The binder covers a helical face of a TPR repeat-containing protein from Leptolyngbya, a surface where charged and polar side chains lie among hydrophobic ones. The binder is a nanobody, with three variable loops (CDR1 to CDR3) on a supporting framework. Computation, not experiment, supplies every structure here and decides whether a change strengthens, weakens or maintains binding.

Target sequence: MNRLEQGCECCQQGEFLTAIAHFDQAIQADPTCATAWNYRGNALSGLKRYAEALRDYDQAVFLKPDYHAAWFNRGAMLTEMAAYGNAIASYDRAIQHKPDPVYLHARASIGIKQQLIFT

Starting nanobody: QVQLQESGGGLVQAGGSLRLSCAASGSISGIDRVGWYRQAPGKLRELVAAIFSDGDTRYADSVKGRFTISRDNAKNTVYLQMNSLKAEDTAVYYCNALLLSDSSAYEYWGQGTQVTVSS

Backbone model:
């Protein structure tokens, strides 16, 4: 738990490489901790290492299919990259498990962007 | 431009096996991630398996141990071997490919192939 808290603090300060080192150790100690994978995904996304981030988010949601925050984070990264089909699938899973206004707004925003692209 | 075509779907009895294929019109060796999604009537599209460019794989809990994703770069094809099929596996299965960069993604979807598992 100390390593997760330390990594999160580093992420908040924008120290993403240091954050990843903490999350690496948390994952080595417990590879079934979905939280550690999601947090490392966030740090990797902050460094724009998107293929690695996607791998970590995928692991987080495979370990914990109802992990709505990980689904949301996955969707947000994919939206930033204009991978709207995958982003929609992620947001829909997040909303299924928690109908959070932030998730709903993010999901609705993609529909508008897709509509404009096809005109 | 990459086009994806799924095949191998059909009607199968519970406990049976199918192998789905996702053939690409262009090289898949540079594609960062290929995923299989499925969507049953009235349900959300869900990610069931993913394979990355380094051969690393991820599986949803609902299919782990029963489904195997693999790729054959020489044939530009990704496979989903589905064993021990259950009624809840009935869905349209979609192949998805992502090519990720620092700031964007190219996203490709197949048209889907129906898998129906009867008891």
């Amino acid at each position: 738990m100390n390593r997760l808290e330390q990594g999160c603090e580093c992420c908040q300060q924008g120290e993403f490489l240091t954050a990843i080192a903490h999350f690496d150790q948390a994952i080595q100690a417990d590879p079934t901790c979905a939280t550690a994978w999601n947090y490392r995904g966030n740090a990797l996304s902050g460094l724009k290492r998107y293929a690695e981030a996607l791998r970590d988010y995928d692991q987080a949601v495979f370990l914990k299919p109802d992990y709505h925050a990980a689904w949301f984070n996955r969707g947000a990264m994919l939206t930033e990259m204009a991978a709207y089909g995958n982003a929609i699938a992620s947001y829909d899973r997040a909303i299924q498990h928690k109908p959070d206004p932030v998730y709903l707004h993010a999901r609705a925003s993609i529909g508008i962007k897709q509509q404009l692209i096809f005109t | 431009q990459v086009q994806l075509q799924e095949s191998g779907g059909g009607l199968v009895q519970a406990g049976g096996s199918l192998r789905l294929s996702c053939a690409a019109s262009g090289s898949i060796s540079g594609i960062d991630r290929v995923g299989w999604y499925r969507q049953a009537p009235g349900k959300l599209r869900e990610l069931v398996a993913a394979i990355f460019s380094d051969g690393d794989t991820r599986y949803a809990d609902s299919v782990k141990g029963r489904f195997t994703i693999s790729r054959d770069n020489a044939k530009n094809t990704v496979y989903l071997q589905m064993n021990s099929l259950k009624a809840e596996d009935t869905a349209v299965y979609y192949c998805n490919a992502l090519l990720l960069s620092d700031s964007s993604a190219y996203e490709y979807w197949g048209q889907g192939t129906q898998v129906t598992v009867s008891s």

Numbering runs sequentially along each chain, not by an antibody scheme. Each step alters the best design so far and is compared with it. Substituted residues always belong to the binder, and the residues they contact belong to the target.

Step 1 changes Asp56 to Gln and Arg58 to Lys in CDR2. Asp56 forms a salt bridge with target Arg55. Arg58 lies against Arg55 despite their like charges, rests on Gln59 and Phe62, and hydrogen-bonds to Gln59. Does predicted binding rise?

Result: No, it falls, and no reliable pose emerges. Losing the salt bridge or arginine's broad, flat tip could be responsible.

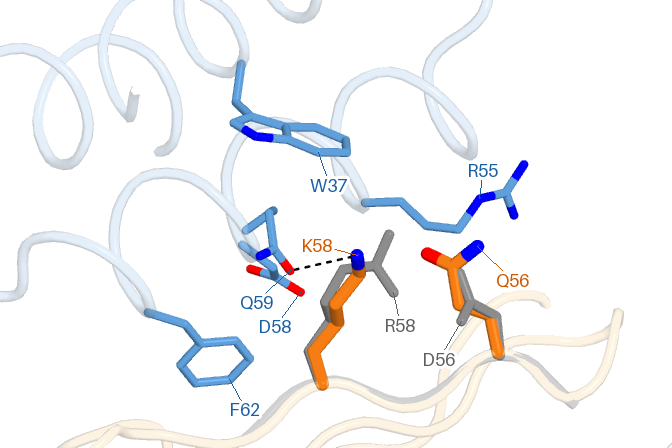
Arg58 to Lys and Asp56 to Gln near target Arg55, Gln59 and Phe62, with old side chains gray, new ones orange and target residues blue. Only one of the repeated predictions is pictured each time, with dashes for its possible hydrogen bonds; some don't hold up in repeat predictions, and the text doesn't count them.

Step 2 changes Arg33 to Ile in CDR1 and Glu107 to Asp in CDR3. Arg33 touches target Leu54 and pairs with Asp58, but sits near the positive Arg74. Glu107 lies against Ala83 and Gly85 and hydrogen-bonds to the backbone of Tyr84, Gly85 and Asn86, as well as the Asn86 side chain. Has binding improved?

Result: No, predicted binding has declined, and the placement is uncertain. The shorter aspartate may not reach the backbone, though the change at 33 could also contribute.

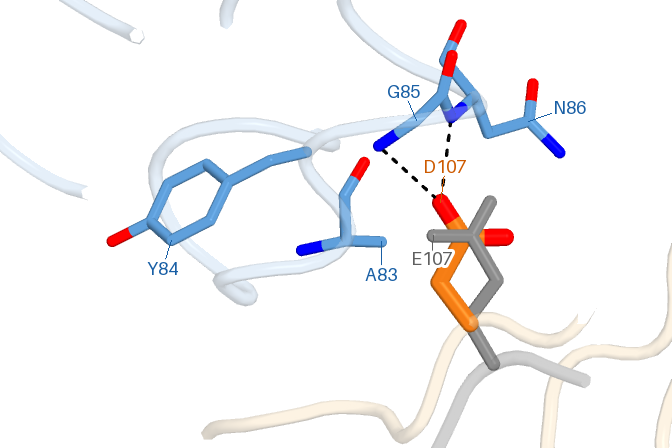
Glu107 to Asp beside target Ala83, Tyr84, Gly85 and Asn86.

Step 3 changes Asp32 to Ser and Arg33 to Leu. Asp32 only grazes target Ala51, while Arg33 meets Leu54 and Asp58. Is this variant a weaker or stronger partner?

Result: Weaker, the prediction suggests. Without a dependable pose, the contacts cannot say which substitution matters.

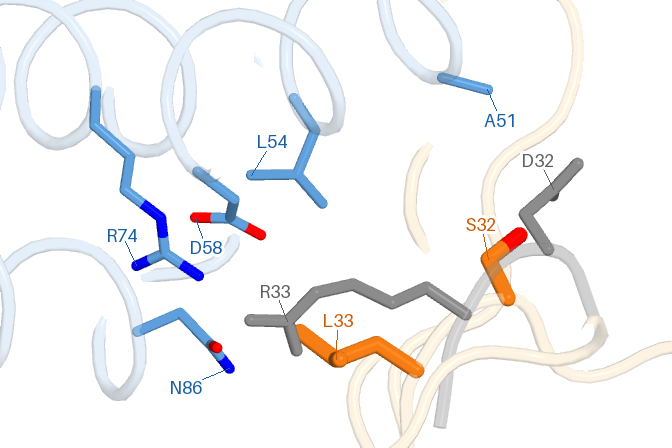
Arg33 to Leu and Asp32 to Ser near target Ala51, Leu54, Asp58 and Arg74.

Step 4 changes Tyr59 to Asn in CDR2 and Ala105 to Ile in CDR3. Tyr59 brushes target Phe62. Ala105 nestles against Met81, and their backbones share a hydrogen bond. What verdict would you give?

Result: Unfavourable; computed binding goes down and the pose is unresolved. A bulky isoleucine might disturb the backbone pairing, but its effect is not isolated.

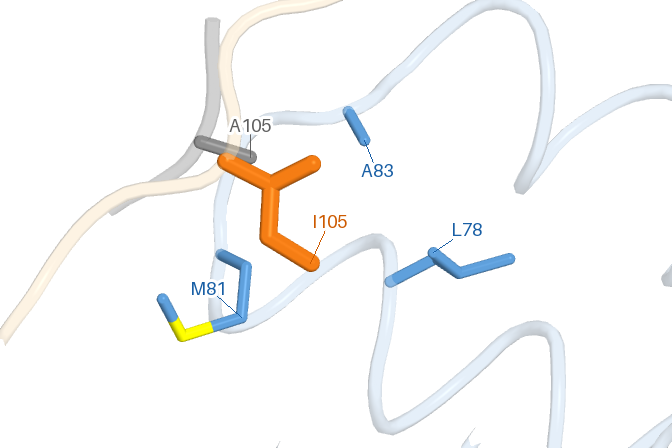
Ala105 to Ile near target Leu78, Met81 and Ala83.

Step 5 changes only Arg58 to Gln, replacing the side chain that spans target Arg55, Gln59 and Phe62. How does this affect recognition of the target?

Result: Predicted recognition suffers, with no trustworthy pose. Arginine's long reach across this patch seems to outweigh any repulsion from Arg55.

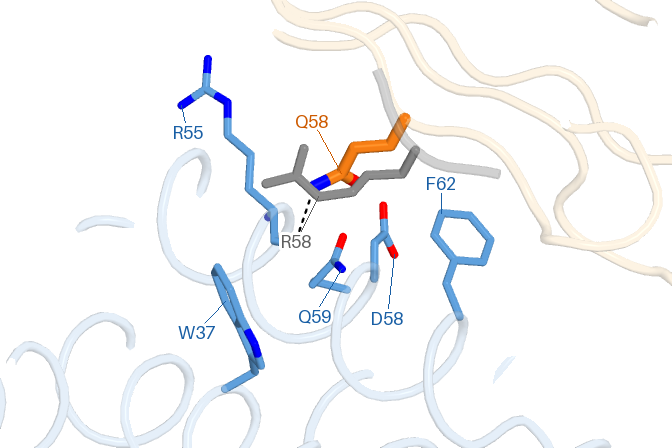
Arg58 to Gln near target Arg55, Gln59 and Phe62.

Step 6 changes Asp56 to Glu and Ser104 to Lys. Asp56 pairs with target Arg55, while Ser104 in CDR3 skims Met81. Does binding rise?

Result: Yes, it is predicted to rise, and both substitutions are kept. Glu56 preserves the negative charge, but here it only grazes Arg55, as Lys104 does Met81. These contacts do not explain the gain.

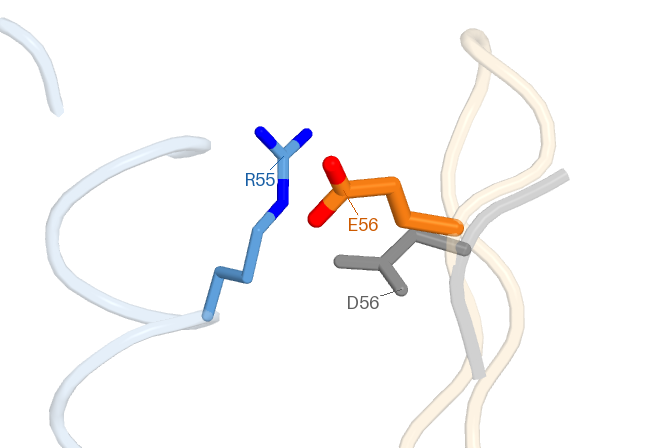
Asp56 to Glu beside target Arg55.

Step 7 changes Phe52 to Gly in CDR2. The phenylalanine ring rests on target Leu54 and Arg55. Has binding improved?

Result: No, modelled binding has declined sharply, and the binder cannot be placed reliably. Removing the ring probably leaves a gap, and glycine may also loosen the loop.

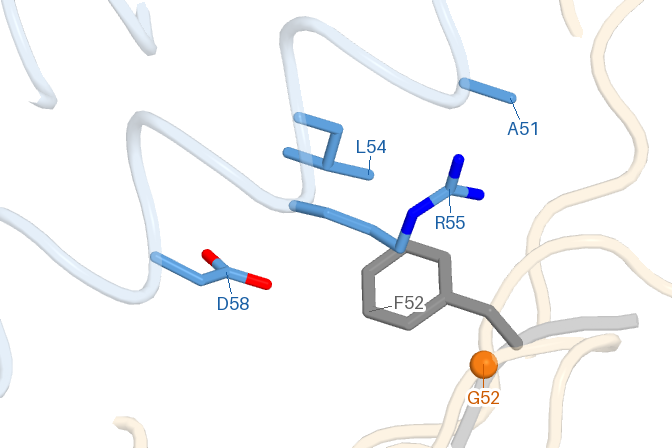
Phe52 to Gly near target Ala51, Leu54, Arg55 and Asp58.

Step 8 changes Arg58 to Val and Ala105 to Lys. Arg58 covers target Arg55, Gln59 and Phe62, and Ala105 sits against Met81. Is the variant weaker or stronger?

Result: Much weaker, by prediction, with no settled pose. Valine lacks arginine's reach and hydrogen bonding, while lysine may crowd Met81.

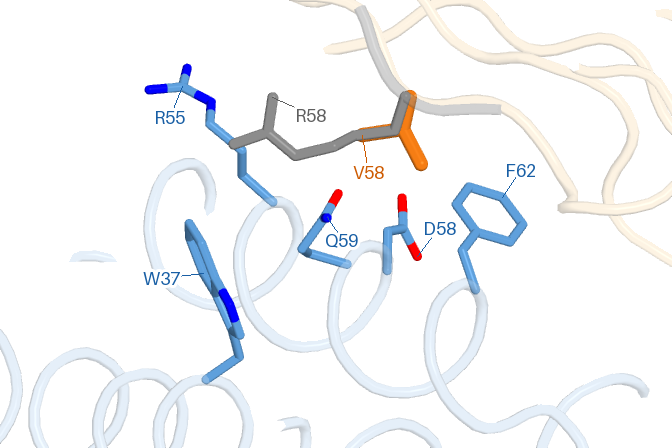
Arg58 to Val, laid onto the earlier design's pose, near target Arg55, Gln59 and Phe62.

Step 9 changes Arg33 to Thr and Leu100 to Pro. Arg33 contacts target Leu54 and Asp58 and now also hydrogen-bonds to Asn86. Leu100 in CDR3 lies against Tyr50, Ala51 and Met81. What is the verdict?

Result: Strongly unfavourable; expected binding drops steeply and the pose is in doubt. Proline could distort CDR3 and shrink its hydrophobic contact, though threonine's share is unknown.

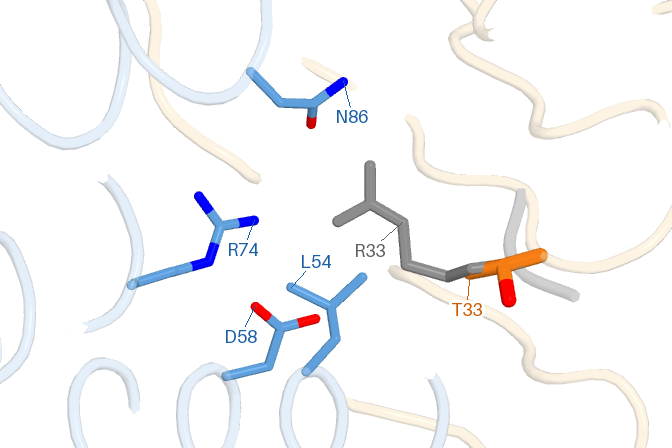
Arg33 to Thr, laid onto the earlier design's pose, near target Leu54, Asp58, Arg74 and Asn86.

Step 10 changes Ala105 to Thr and Glu107 to Leu. Ala105 pairs with target Met81, and Glu107 bonds to the backbone from Tyr84 to Asn86. What happens to recognition?

Result: It suffers badly in the prediction, which finds no convincing pose. A leucine side chain cannot accept hydrogen bonds from backbone amides, a plausible cause, although threonine may add to the loss.

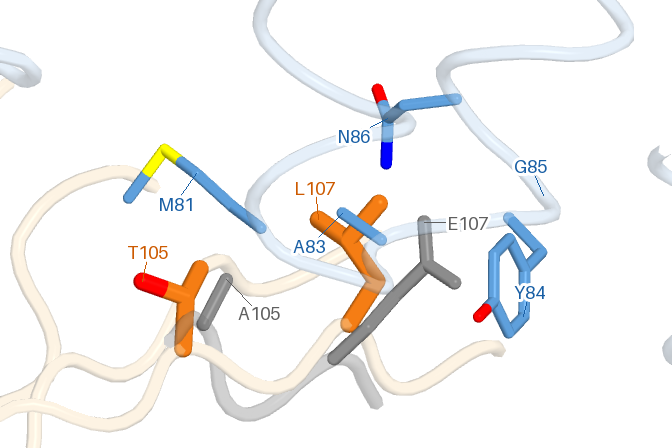
Glu107 to Leu and Ala105 to Thr, laid onto the earlier design's pose, near target Met81 and Ala83 through Asn86.

Step 11 changes only Leu100 to Val, at the contact with target Tyr50, Ala51 and Met81. Does binding rise?

Result: No, computed binding falls a long way, leaving the placement unclear. Valine is hydrophobic too, but probably too short to span this patch.

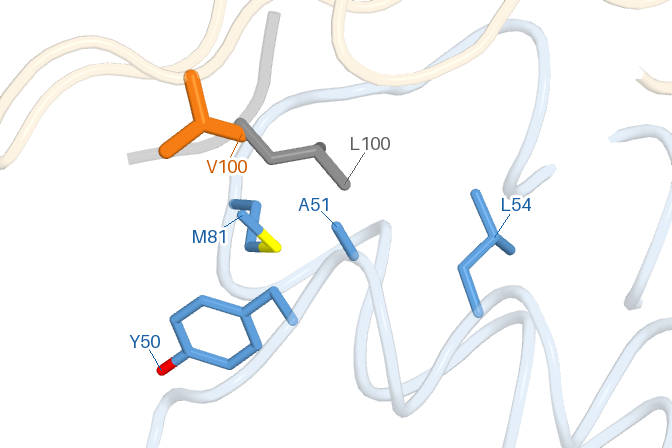
Leu100 to Val, laid onto the earlier design's pose, near target Tyr50, Ala51, Leu54 and Met81.

Step 12 changes Asn96 to Leu at the base of CDR3, where the asparagine hydrogen-bonds to target Asn86. Has binding improved?

Result: No, predicted binding has declined greatly, and no firm pose is found. Leucine is similar in size but nonpolar, so it likely deprives Asn86 of a bonding partner.

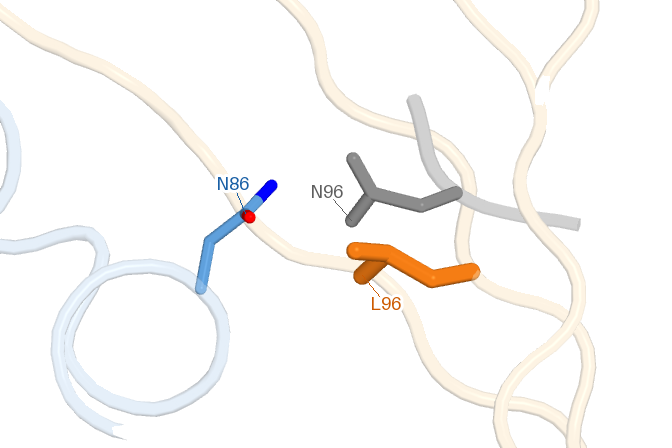
Asn96 to Leu beside target Asn86.

Step 13 changes Arg33 to Tyr. The arginine touches target Leu54, pairs with Asp58 and bonds to Asn86, with Arg74 close by. Is the variant weaker or stronger?

Result: Much stronger, the prediction indicates, and Tyr33 is carried forward. It still rests on Leu54 and hydrogen-bonds to both Asp58 and Arg74. Elsewhere, binder Arg58 gains a bond to the Arg55 backbone, while Asp32 leaves Ala51 and Glu107 loses a bond to Asn86. Relief of the repulsion from Arg74 may explain the gain, although the earlier neutral replacements, each made with a second substitution, brought no benefit.

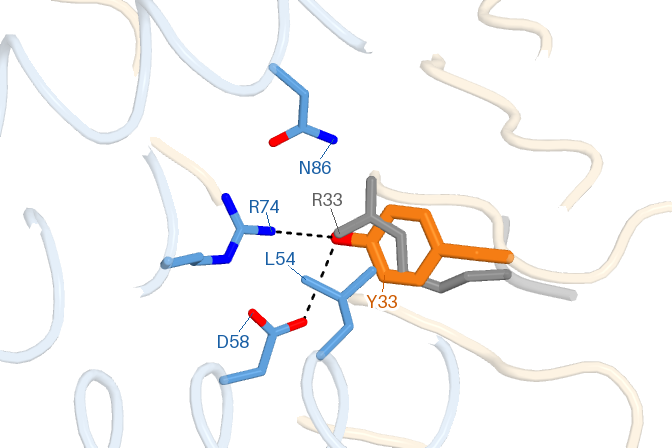
Arg33 to Tyr among target Leu54, Asp58, Arg74 and Asn86.

Step 14 changes Tyr59 to Gly and Ala105 to Val. Tyr59 lightly touches target Phe62, and Ala105 makes its backbone bond with Met81. What is the verdict?

Result: Unfavourable; modelled binding goes down. Gly59 still brushes Phe62 and Val105 still touches Met81, but the backbone bond is gone. A larger residue at 105 may push the chains apart, though glycine's flexibility could also matter.

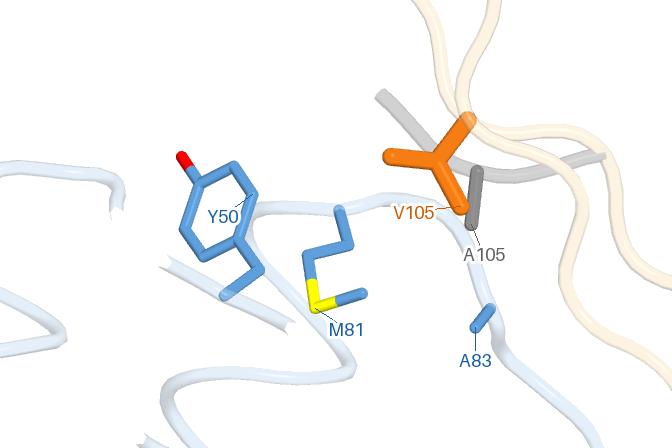
Ala105 to Val near target Tyr50, Met81 and Ala83.

Step 15 changes Glu56 to Lys and Leu100 to Val. In the best design so far, Glu56 forms a salt bridge with target Arg55, and Leu100 contacts Ala51 and Met81. How does recognition fare?

Result: It is predicted to suffer. Lys56 lies against Arg55 without a salt bridge, Val100 reaches only Met81, and binder Arg58 loses its bond to the Arg55 backbone. The reversed charge and the shorter side chain may both cost something.

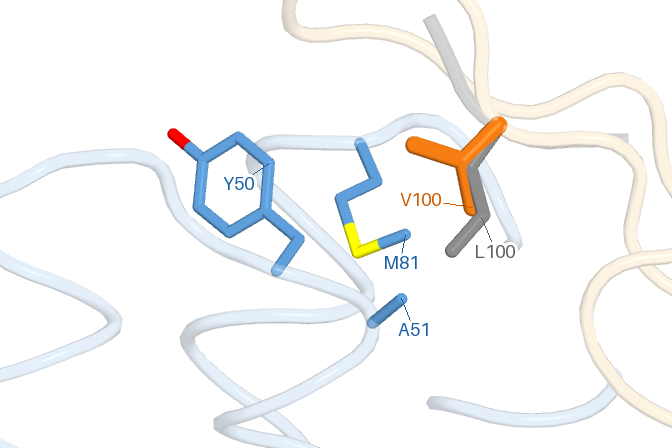
Leu100 to Val near target Tyr50, Ala51 and Met81.

Step 16 changes Phe52 to Tyr, adding a hydroxyl to the ring that lies on target Leu54 and Arg55. Does binding rise?

Result: Yes, computed binding rises, and Tyr52 stays. It trades Leu54 for contact with target Asp58, to which it hydrogen-bonds, and remains against Arg55. The new bond seems to more than offset binder Arg58 losing its contacts with Asp58 and the Arg55 backbone.

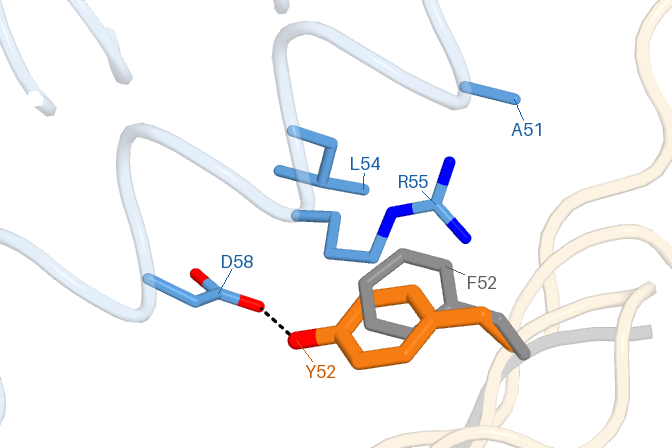
Phe52 to Tyr near target Ala51, Leu54, Arg55 and Asp58.

Step 17 changes Tyr52 to Trp and Arg58 to Asn. Tyr52 touches target Arg55 and bonds to Asp58, while binder Arg58 spans Arg55, Gln59 and Phe62. Has binding improved?

Result: No, expected binding has declined. Trp52 covers Ala51, Leu54 and Arg55 but makes no bond to Asp58. Asn58 keeps Gln59 and Phe62 but misses Arg55. Either loss could account for the decline.

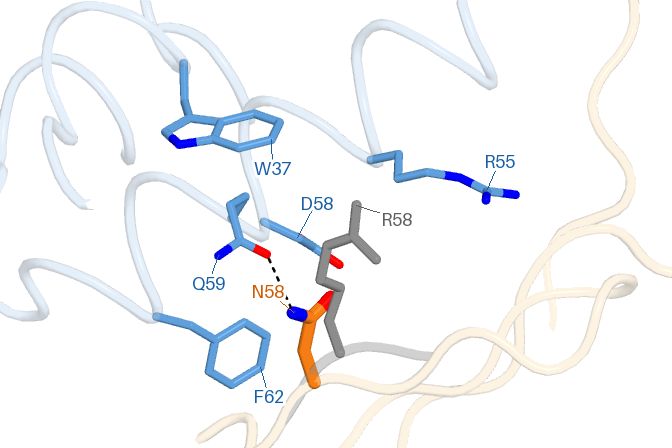
Arg58 to Asn near target Arg55, Gln59 and Phe62.

Step 18 changes Asn96 to Ser and Leu100 to Phe. Asn96 touches and bonds to target Asn86, and Leu100 now rests only on Ala51. Is the variant weaker or stronger?

Result: Stronger, according to the prediction, and both are adopted. Ser96 keeps the bond to Asn86, and Phe100 reaches both Ala51 and Met81. Nearby, binder Tyr37 settles against Asn86, Glu107 regains its bond to that residue, and Tyr33 gains one to Asp58. More room around Asn86 and fuller hydrophobic coverage may each help.

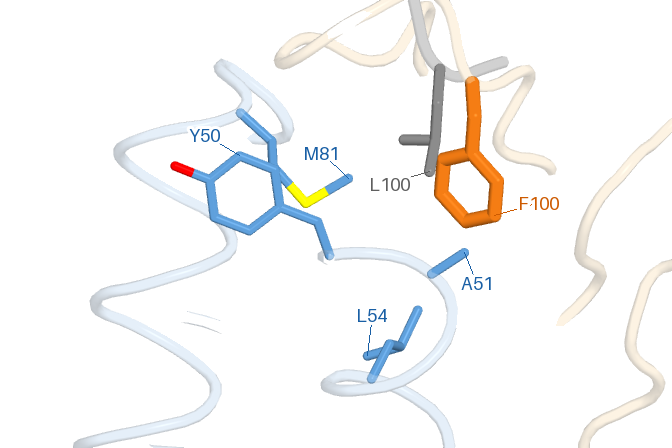
Leu100 to Phe near target Tyr50, Ala51, Leu54 and Met81.

Step 19 changes Tyr33 to Val. The tyrosine lies on target Leu54 and hydrogen-bonds to Asp58 and Arg74. What is the verdict?

Result: Neutral; predicted binding is essentially flat, and Tyr33 is retained. Val33 keeps only the Leu54 contact. Binder Asp32, Leu98 and Phe100 gain contacts with Ala51, Asn86 and Leu54 respectively, while Lys104 and Ala105 lose some around Glu80 and Met81. Tyrosine's hydrogen bonds thus appear dispensable in this background, suggesting that covering Leu54 without a positive charge matters more.

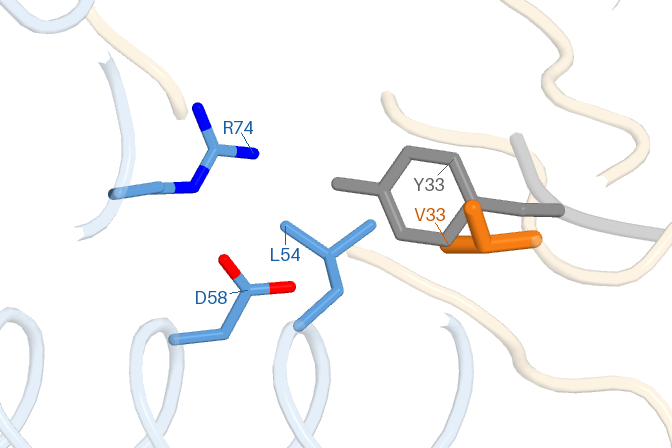
Tyr33 to Val near target Leu54, Asp58 and Arg74.

The best design overall comes from step 18 and carries Tyr33, Tyr52, Glu56, Ser96, Phe100 and Lys104. It is predicted to bind far better than the starting nanobody, through a confidently modelled interface.

Final nanobody: QVQLQESGGGLVQAGGSLRLSCAASGSISGIDYVGWYRQAPGKLRELVAAIYSDGETRYADSVKGRFTISRDNAKNTVYLQMNSLKAEDTAVYYCSALLFSDSKAYEYWGQGTQVTVSS

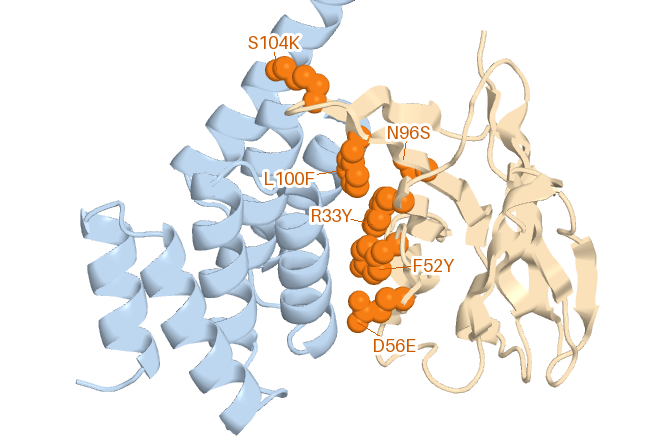
The whole final complex, with the target pale blue, the binder pale orange and side chains that differ from the start as orange spheres.

Around target Leu54, Arg55 and Asp58, the predictions favour a neutral residue at binder position 33 (tyrosine or valine), tyrosine at 52 and acidic residues at 54 and 56. Binder Arg58 reaches from Arg55 to Gln59 and Phe62, and every variant replacing it fares worse.

On the CDR3 side, they favour a large hydrophobic residue at 100 against target Ala51 and Met81, and a small polar one at 96 for Asn86. Alanine at 105 preserves the backbone pairing with Met81, and glutamate at 107 reaches the backbone from Tyr84 to Asn86, though neither is varied alone. Lys104 bonds to the Glu80 backbone in the final model. Framework residues Tyr37, Leu44, Glu46, Leu47 and Trp109 also line the interface but go untested.

The clearest things to avoid, by these predictions, are arginine at 33, removing the ring at 52, shortening 58 or 100, and a nonpolar residue at 96. Paired substitutions also caution against positive charge at 56, bulk at 105 and replacing the glutamate at 107.